Researcher: The target is a sigma-54-dependent Fis family transcriptional regulator from a Spirochaetota bacterium: MKDILARILIVDDEDIVLKSCLRVLQKLDYEIDTAYSGQTALDNLEKKKYDIVVTDLMMPGMDGMQLLEEIKKRYPDVIVIIFTGYATVDTTRQALKAGAFDYIPKPFTPDELRNVIDNAVKSLKNKK

The starting minibinder is: QDSEEEERALIRRFYLLIYELLLVLEEDDDEEVREEKLKALFKKIEKVLENAKDPEVKEFLEESFDRWIRYYFREQ

Predicted starting complex, target first:
């Protein structure tokens, strides 16, 4: 079995965003799962341990702020990264204040996604 | 018609097109197949940029597209 650097859950209600993340990260040593909603993401977190959750802020039902708050409450060691888009500066600031590790601008370039995740993985290793 | 909803739909369409371009560029496809897909997508993106009426939205989309283009084509 290949050693993995991190287990990552990517949460976004747009399939093409999930596919793009998988494509960009596919050759790196990560185990990646996807979820289409905040509630599905919480269901996954109950079944499997993740090191990093990357979530969109604007999702129907449970939005990304609610998901962030639930994760920090239930799984305080999980690193949360947010996707930020047009006119979400205030929501991004709130997420960072609430304990989000960093953000990724949408639409992201491959390096924007890879670099933020790599920094989060390095942060995990420094705590050990 | 709610201009905020129209703007939101335009921004969403732009995002979807950029991610579609990302997938095309990150595929191991034949270069000729890739070129045809790229031409079609660039045309659609240009139309979205032309249709943006709000100057702030237009600037955001153009800056986002420029950032993406610099990454893939390394003009800097």
């Amino acid at each position: 079995m290949k050693d993995i650097l991190a287990r990552i859950l990517i949460v976004d209600d747009e399939d093409i965003v999930l596919k793009s993340c998988l494509r960009v990260l596919q050759k790196l040593d990560y185990e990646i799962d996807t979820a289409y909603s905040g509630q599905t993401a919480l269901d996954n977190l109950e079944k499997k341990k993740y090191d990093i959750v990357v979530t969109d802020l604007m999702m129907p039902g449970m939005d990304g702020m609610q998901l962030l708050e639930e994760i920090k409450k239930r799984y305080p060691d999980v690193i949360v990264i947010i996707f930020t888009g047009y006119a979400t500066v205030d929501t991004t600031r709130q997420a960072l204040k609430a304990g989000a590790f960093d953000y990724i601008p949408k639409p992201f370039t491959p390096d924007e996604l890879r670099n933020v995740i790599d920094n989060a993985v390095k942060s995990l290793k420094n705590k050990k | 018609q709610d201009s905020e909803e129209e703007e939101r739909a335009l921004i969403r369409r732009f995002y979807l097109l950029i991610y579609e371009l990302l997938l095309v560029l990150e595929e191991d496809d034949d270069e000729e197949v890739r070129e045809e897909k790229l031409k079609a997508l660039f045309k659609k993106i240009e139309k979205v940029l032309e249709n943006a009426k709000d100057p702030e939205v237009k600037e955001f989309l153009e800056e986002s597209f420029d950032r993406w283009i610099r990454y893939y084509f390394r003009e800097q």

Modeller: Every structure and outcome here is a computed prediction, not a laboratory measurement.

Researcher: Binder Y71 lies against target T109, P110 and D111 and hydrogen-bonds to R114. What is the predicted effect of Y71→W on binding?

Modeller: Improvement. W71 covers the same residues but hydrogen-bonds to target D111 instead. The broader indole probably suits this patch, with its NH serving the carboxylate. Binder L16 also gains contact with target I16. This mutant becomes the running best.

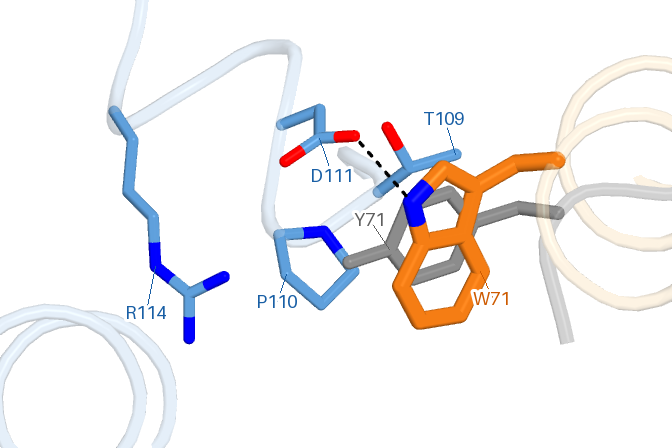
Y71→W is shown with the old side chain in gray, the new one in orange, and target T109, P110, D111 and R114 in blue. In every panel, a dashed line is a polar contact in that particular model; only those that persist from model to model count as bonds in the text.

Researcher: Would F14→M + E26→Q + R67→Y disrupt binding? Binder F14 touches target P107, and E26 touches target R23. Binder R67 contacts target P105, hydrogen-bonds to the P107 backbone and forms a salt bridge with E112.

Modeller: Yes, predicted binding is severely disrupted, and the binder cannot be placed reliably. Tyrosine cannot replace arginine's charge beside target E112, which may contribute, but the mutations' effects cannot be separated.

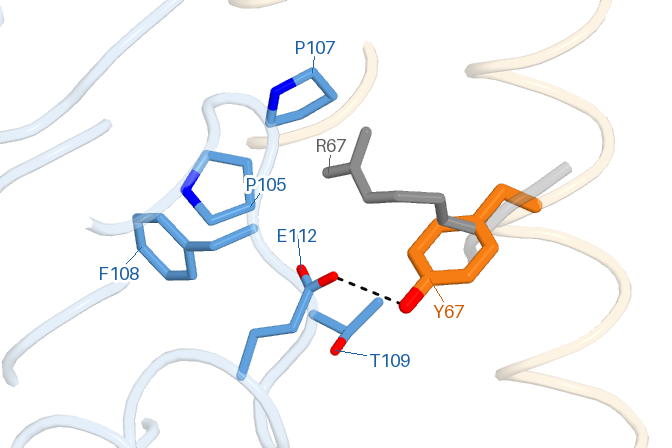
R67→Y is shown with target P105, P107 and E112.

Researcher: Binder F14 rests on target P107, F60 on target G85 and Y86, and W68 on target T109. What happens with F14→L + F60→Y + W68→H?

Modeller: Predicted binding increases, and all three join the running best. L14 and Y60 keep the old contacts, and Y60 adds a hydrogen bond to the target's K106 backbone. H68 lies along target P107, F108 and T109, bonding to the P107 backbone. Pairing polar rings with exposed loop backbone plausibly helps, though no single mutation can take the credit.

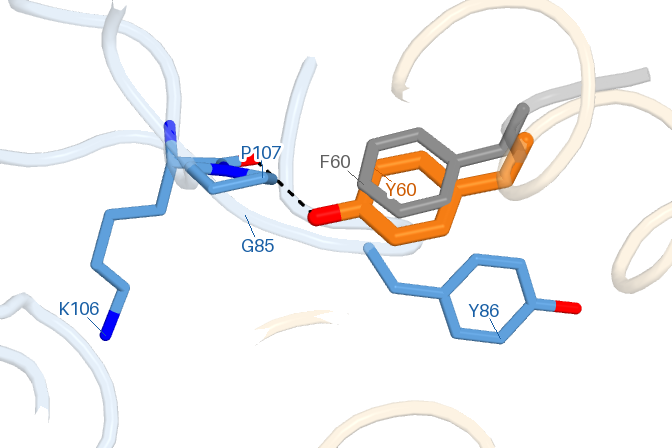
F60→Y is shown with target G85, Y86, K106 and P107.

Researcher: Binder L16 touches target I16, Y19 spans target I16, K19, S20 and R23, and E56 grazes target Y86. Tell me plainly whether L16→K + Y19→F + E56→D helps or harms.

Modeller: It harms predicted binding greatly. K16 hardly reaches the target, F19 shifts toward target V17 and the loop around P107, and D56 stays peripheral. Binder E26 trades its salt bridge with target R23 for one with R114. Lost hydrophobic cover on target I16 or the ring's relocation could be responsible.

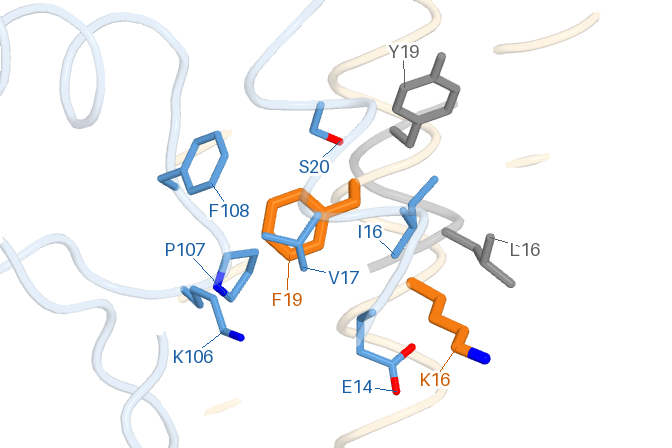
Y19→F and L16→K are shown with target I16, V17, S20 and P107.

Researcher: Is it true that Y19→F + L22→Y + E56→D leaves binding unaffected? Binder Y19 and E56 start as before, while L22 only brushes target S20, V24 and P110.

Modeller: No, binding is predicted to drop sharply. F19 again leaves target K19 and R23, Y22 meets target P110, and D56 remains marginal. The repeated shift suggests that the hydroxyl helps position binder Y19, although this mutant does not isolate it.

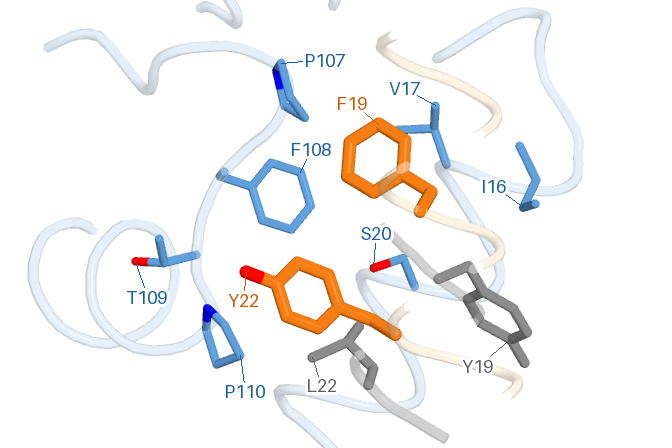
Y19→F and L22→Y are shown with target I16, S20, F108 and P110.

Researcher: Binder Y15 sits among target E14, I16, V17, K106 and P107. Give me a word for the expected effect of Y15→F on binding.

Modeller: Decline, and a large one. F15 keeps target V17, K106 and P107 but exchanges E14 and I16 for S20 and F108. Only a hydroxyl is removed, so it may hold the ring toward the polar edge of the site. Y15 shows no hydrogen bond to the target in the running best, however, so the contacts don't fully explain the loss.

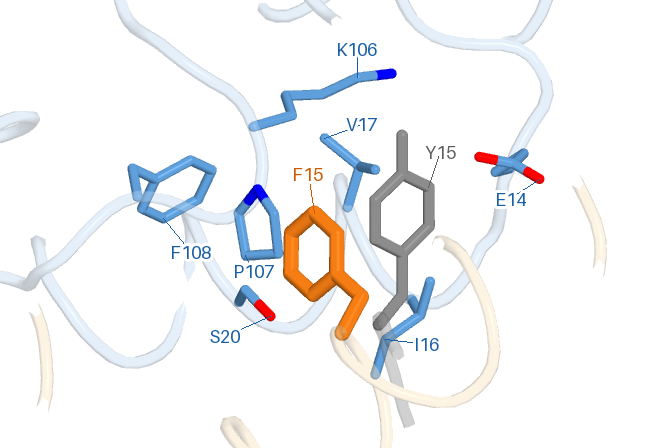
Y15→F is shown with target E14, I16, V17, S20 and F108.

Researcher: Binder I18 lies on target P107, L22 skims the surface, and R67 holds the target's P107 backbone and E112. Would I18→R + L22→I + R67→M disrupt binding?

Modeller: Yes, predicted binding suffers badly, with no dependable arrangement of the complex. Methionine cannot make arginine's polar bonds, and R18 brings a charge to a nonpolar contact. Either could be costly.

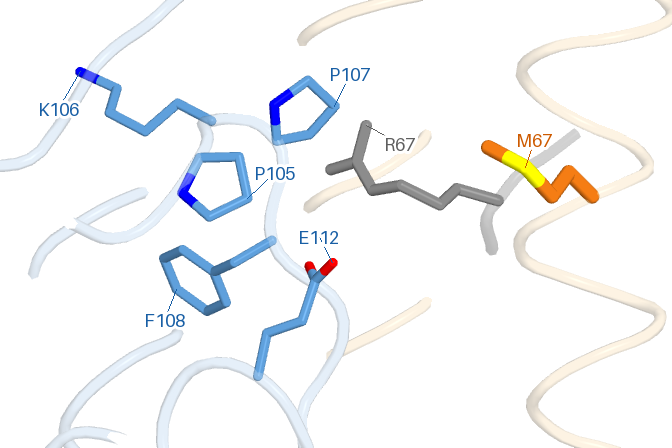
R67→M is shown with target P105, P107 and E112.

Researcher: Binder Y60 covers target G85 and Y86 and bonds to the K106 backbone. Binder E7 and R74 just reach target Y86 and D111, respectively. What happens with E7→Q + Y60→E + R74→K?

Modeller: Modelled binding decreases steeply, and the binder shifts position. E60 retains only target Y86, while Q7 and K74 make no consistent contact. Losing the ring and its backbone bond seems the likeliest cause, since the other two positions were peripheral.

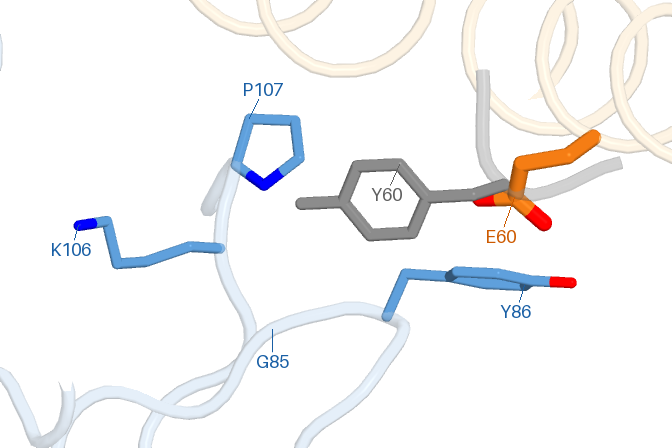
Y60→E is shown with target G85, Y86 and K106.

Researcher: Does Y15→F + L22→Y help or harm? Binder Y15 bridges the target's I16 helix and P107 loop, and L22 sits loosely by target S20, V24 and P110.

Modeller: It harms predicted binding severely, leaving no trustworthy placement. Y15→F is damaging alone and may be explanation enough. The larger residue at binder position 22 does not rescue it.

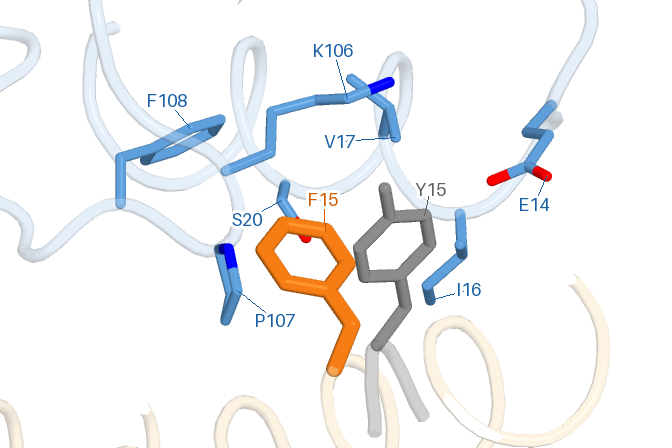
Y15→F is shown with target I16, V17, K106 and P107.

Researcher: Binder L14 touches target P107, E26 pairs with target R23, and H68 lines the target loop, bonding to the P107 backbone. Would L14→R + E26→D + H68→N leave binding unaffected?

Modeller: No, expected binding falls a long way, and the new contacts are too uncertain to describe. The shorter D26 and N68 may fail to reach their partners, and R14 may be a poor neighbour for the target's proline.

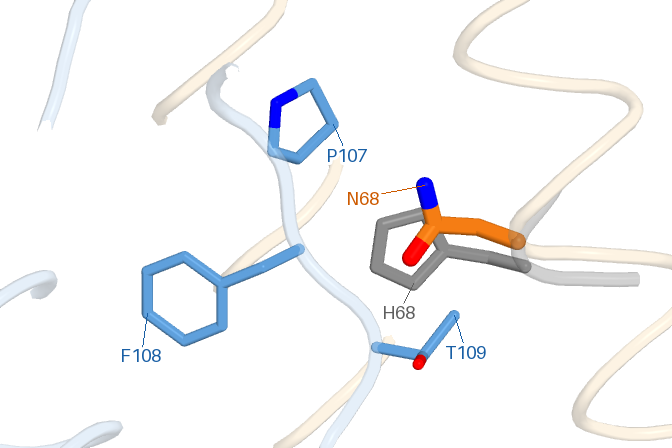
H68→N is shown with target P107, F108 and T109.

Researcher: Binder S64 also sits against target P107. What is the predicted binding consequence of S64→A?

Modeller: None, essentially. A64 keeps that contact, suggesting that a small side chain suffices without the hydroxyl. The running best retains serine.

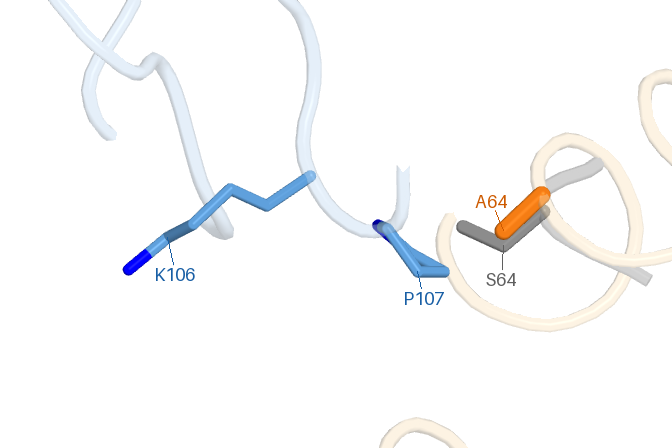
S64→A is shown with target K106 and P107.

Researcher: Would I11→L + Y15→K + Y60→R disrupt binding? Binder I11 touches target Y86, Y15 spans the target's helix and loop, and Y60 engages target G85, Y86 and K106.

Modeller: Yes, the predicted disruption is severe, and no convincing complex emerges. Replacing both aromatic rings with flexible, positive side chains probably removes packing and may add repulsion near target K106.

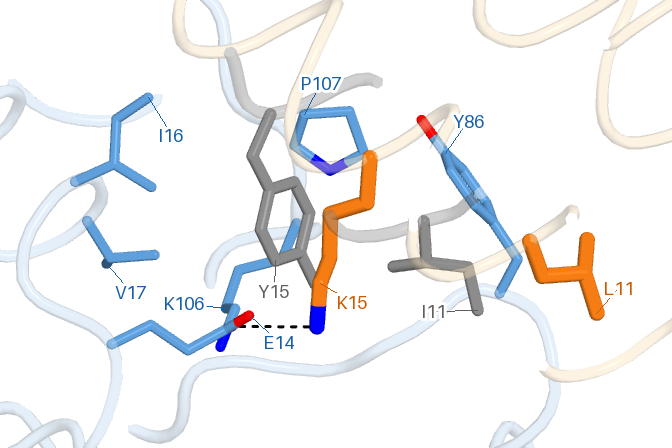
Y15→K and I11→L are shown with target I16, Y86, K106 and P107.

Researcher: Binder L22 lightly meets target S20, V24 and P110, E26 pairs with target R23, and Y60 bonds to the target's K106 backbone. Plainly, does L22→F + E26→I + Y60→V help or harm?

Modeller: It harms computed binding greatly, leaving the binder's position unresolved. The replacements can form neither the salt bridge nor that hydrogen bond, and extra hydrophobicity apparently doesn't compensate.

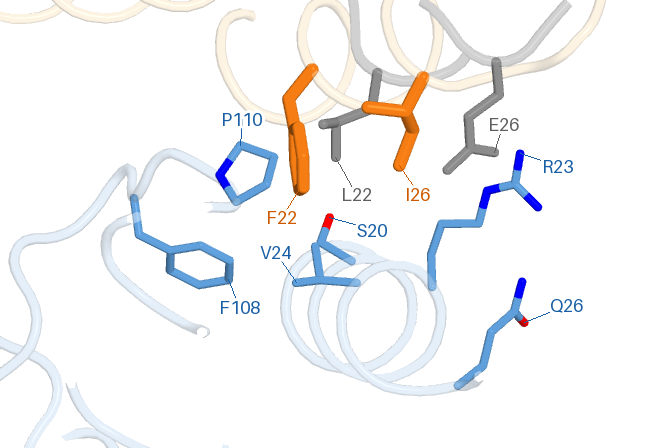
L22→F and E26→I are shown with target S20, R23, V24 and P110.

Researcher: Binder Y19 lies along target I16, K19, S20 and R23, and binder E26 pairs with that arginine. Is it true that Y19→A + E26→F makes no difference?

Modeller: No, predicted binding drops. A19 touches only target I16 and V17, while F26 lies on target R23, V24 and P110 without the salt bridge. That new packing may partly offset the losses, since the decline is milder than the earlier ones.

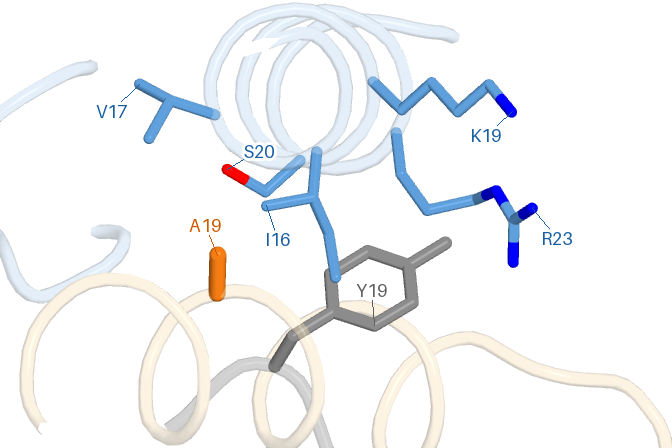
Y19→A is shown with target I16, V17, K19, S20 and R23.

Researcher: Binder I11 rests on target Y86, which binder E56 only grazes. What verdict describes the predicted effect of I11→M + E56→D?

Modeller: Improvement, and both enter the running best. M11 reaches target P107, and D56 settles against target Y86. Binder R12 gains a salt bridge with target D15, and binder L22 closes onto target S20 and V24. Flexible methionine may allow a better fit, though neither mutation is tested alone. Since E56→D is tolerated here, its earlier companions look more responsible for those losses.

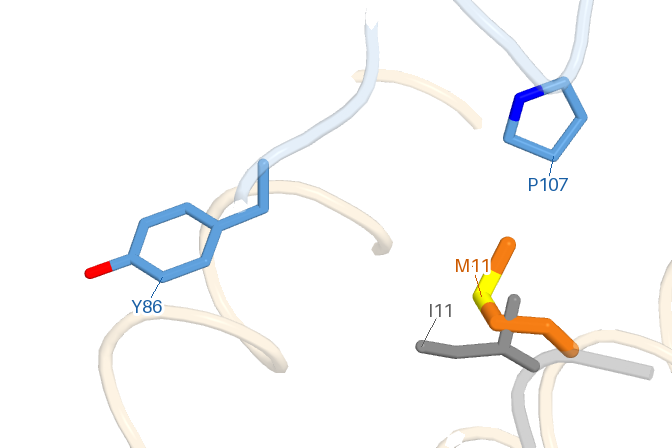
I11→M is shown with target Y86 and P107.

Researcher: Binder Y15 now touches target I16, V17, K106 and P107, L16 touches target I16, and L22 meets target S20 and V24. What happens with Y15→F + L16→K + L22→Y?

Modeller: Predicted binding decreases sharply. F15 spreads toward target S20 and F108, K16 scarcely meets target I16, and Y22 moves to target P110. Binder R12 loses its bridge to target D15, and binder Y19 its hydrogen bond to target R23. Y15→F probably contributes, given its effect alone.

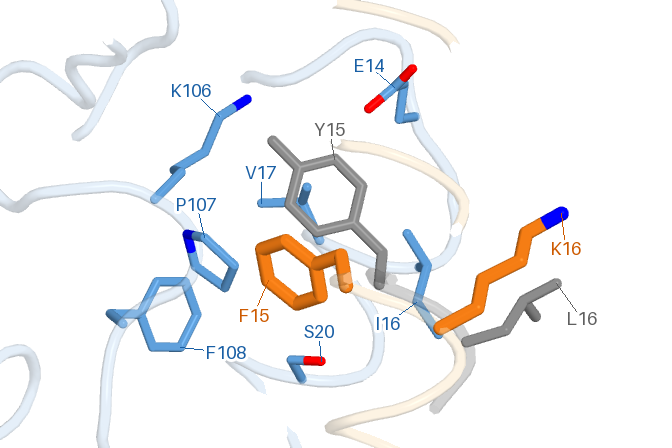
Y15→F and L16→K are shown with target I16, V17, S20 and F108.

Researcher: Which design is best overall?

Modeller: The one carrying I11→M + F14→L + E56→D + F60→Y + W68→H + Y71→W. Its interface is modelled with confidence, and it is predicted to bind far better than the start: QDSEEEERALMRRLYLLIYELLLVLEEDDDEEVREEKLKALFKKIEKVLENAKDPDVKEYLEESFDRHIRWYFREQ

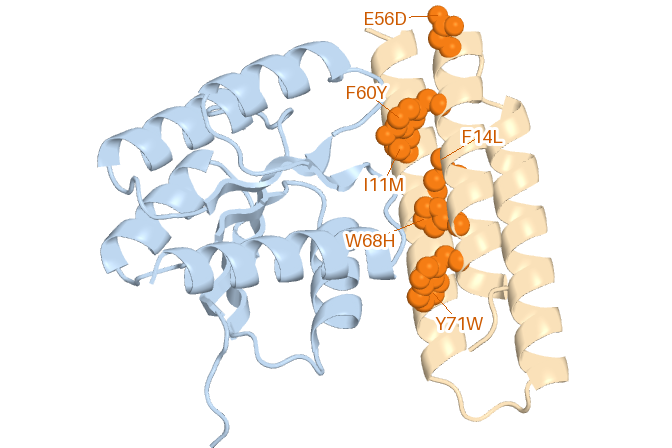
The whole final complex is shown with the target in pale blue, the binder in pale orange, and side chains that differ from the start as orange spheres.

Researcher: What does this target want from a binder?

Modeller: The predictions favor nonpolar side chains around target P107, here binder M11 and I18, with a small residue at binder position 64. They also favor hydrogen bonds to the target's backbone, from binder Y60 to target T84 and K106, R67 to target P107, and H68 to target F108. Binder R67 also pairs with target E112, while W71 supplies a broad ring over target T109, P110 and D111.

Along the target helix, the favored binder has tyrosines at 15 and 19, leucines at 16 and 22, and complementary charges, with R12 facing target E14 and D15, and E26 facing target R23.

The clearest single-mutation evidence supports using W71 and keeping Y15, where even phenylalanine is costly. Combined mutants suggest, less firmly, avoiding charges at the binder's packing positions, aromatic bulk at 22, and loss of Y19, Y60 or R67.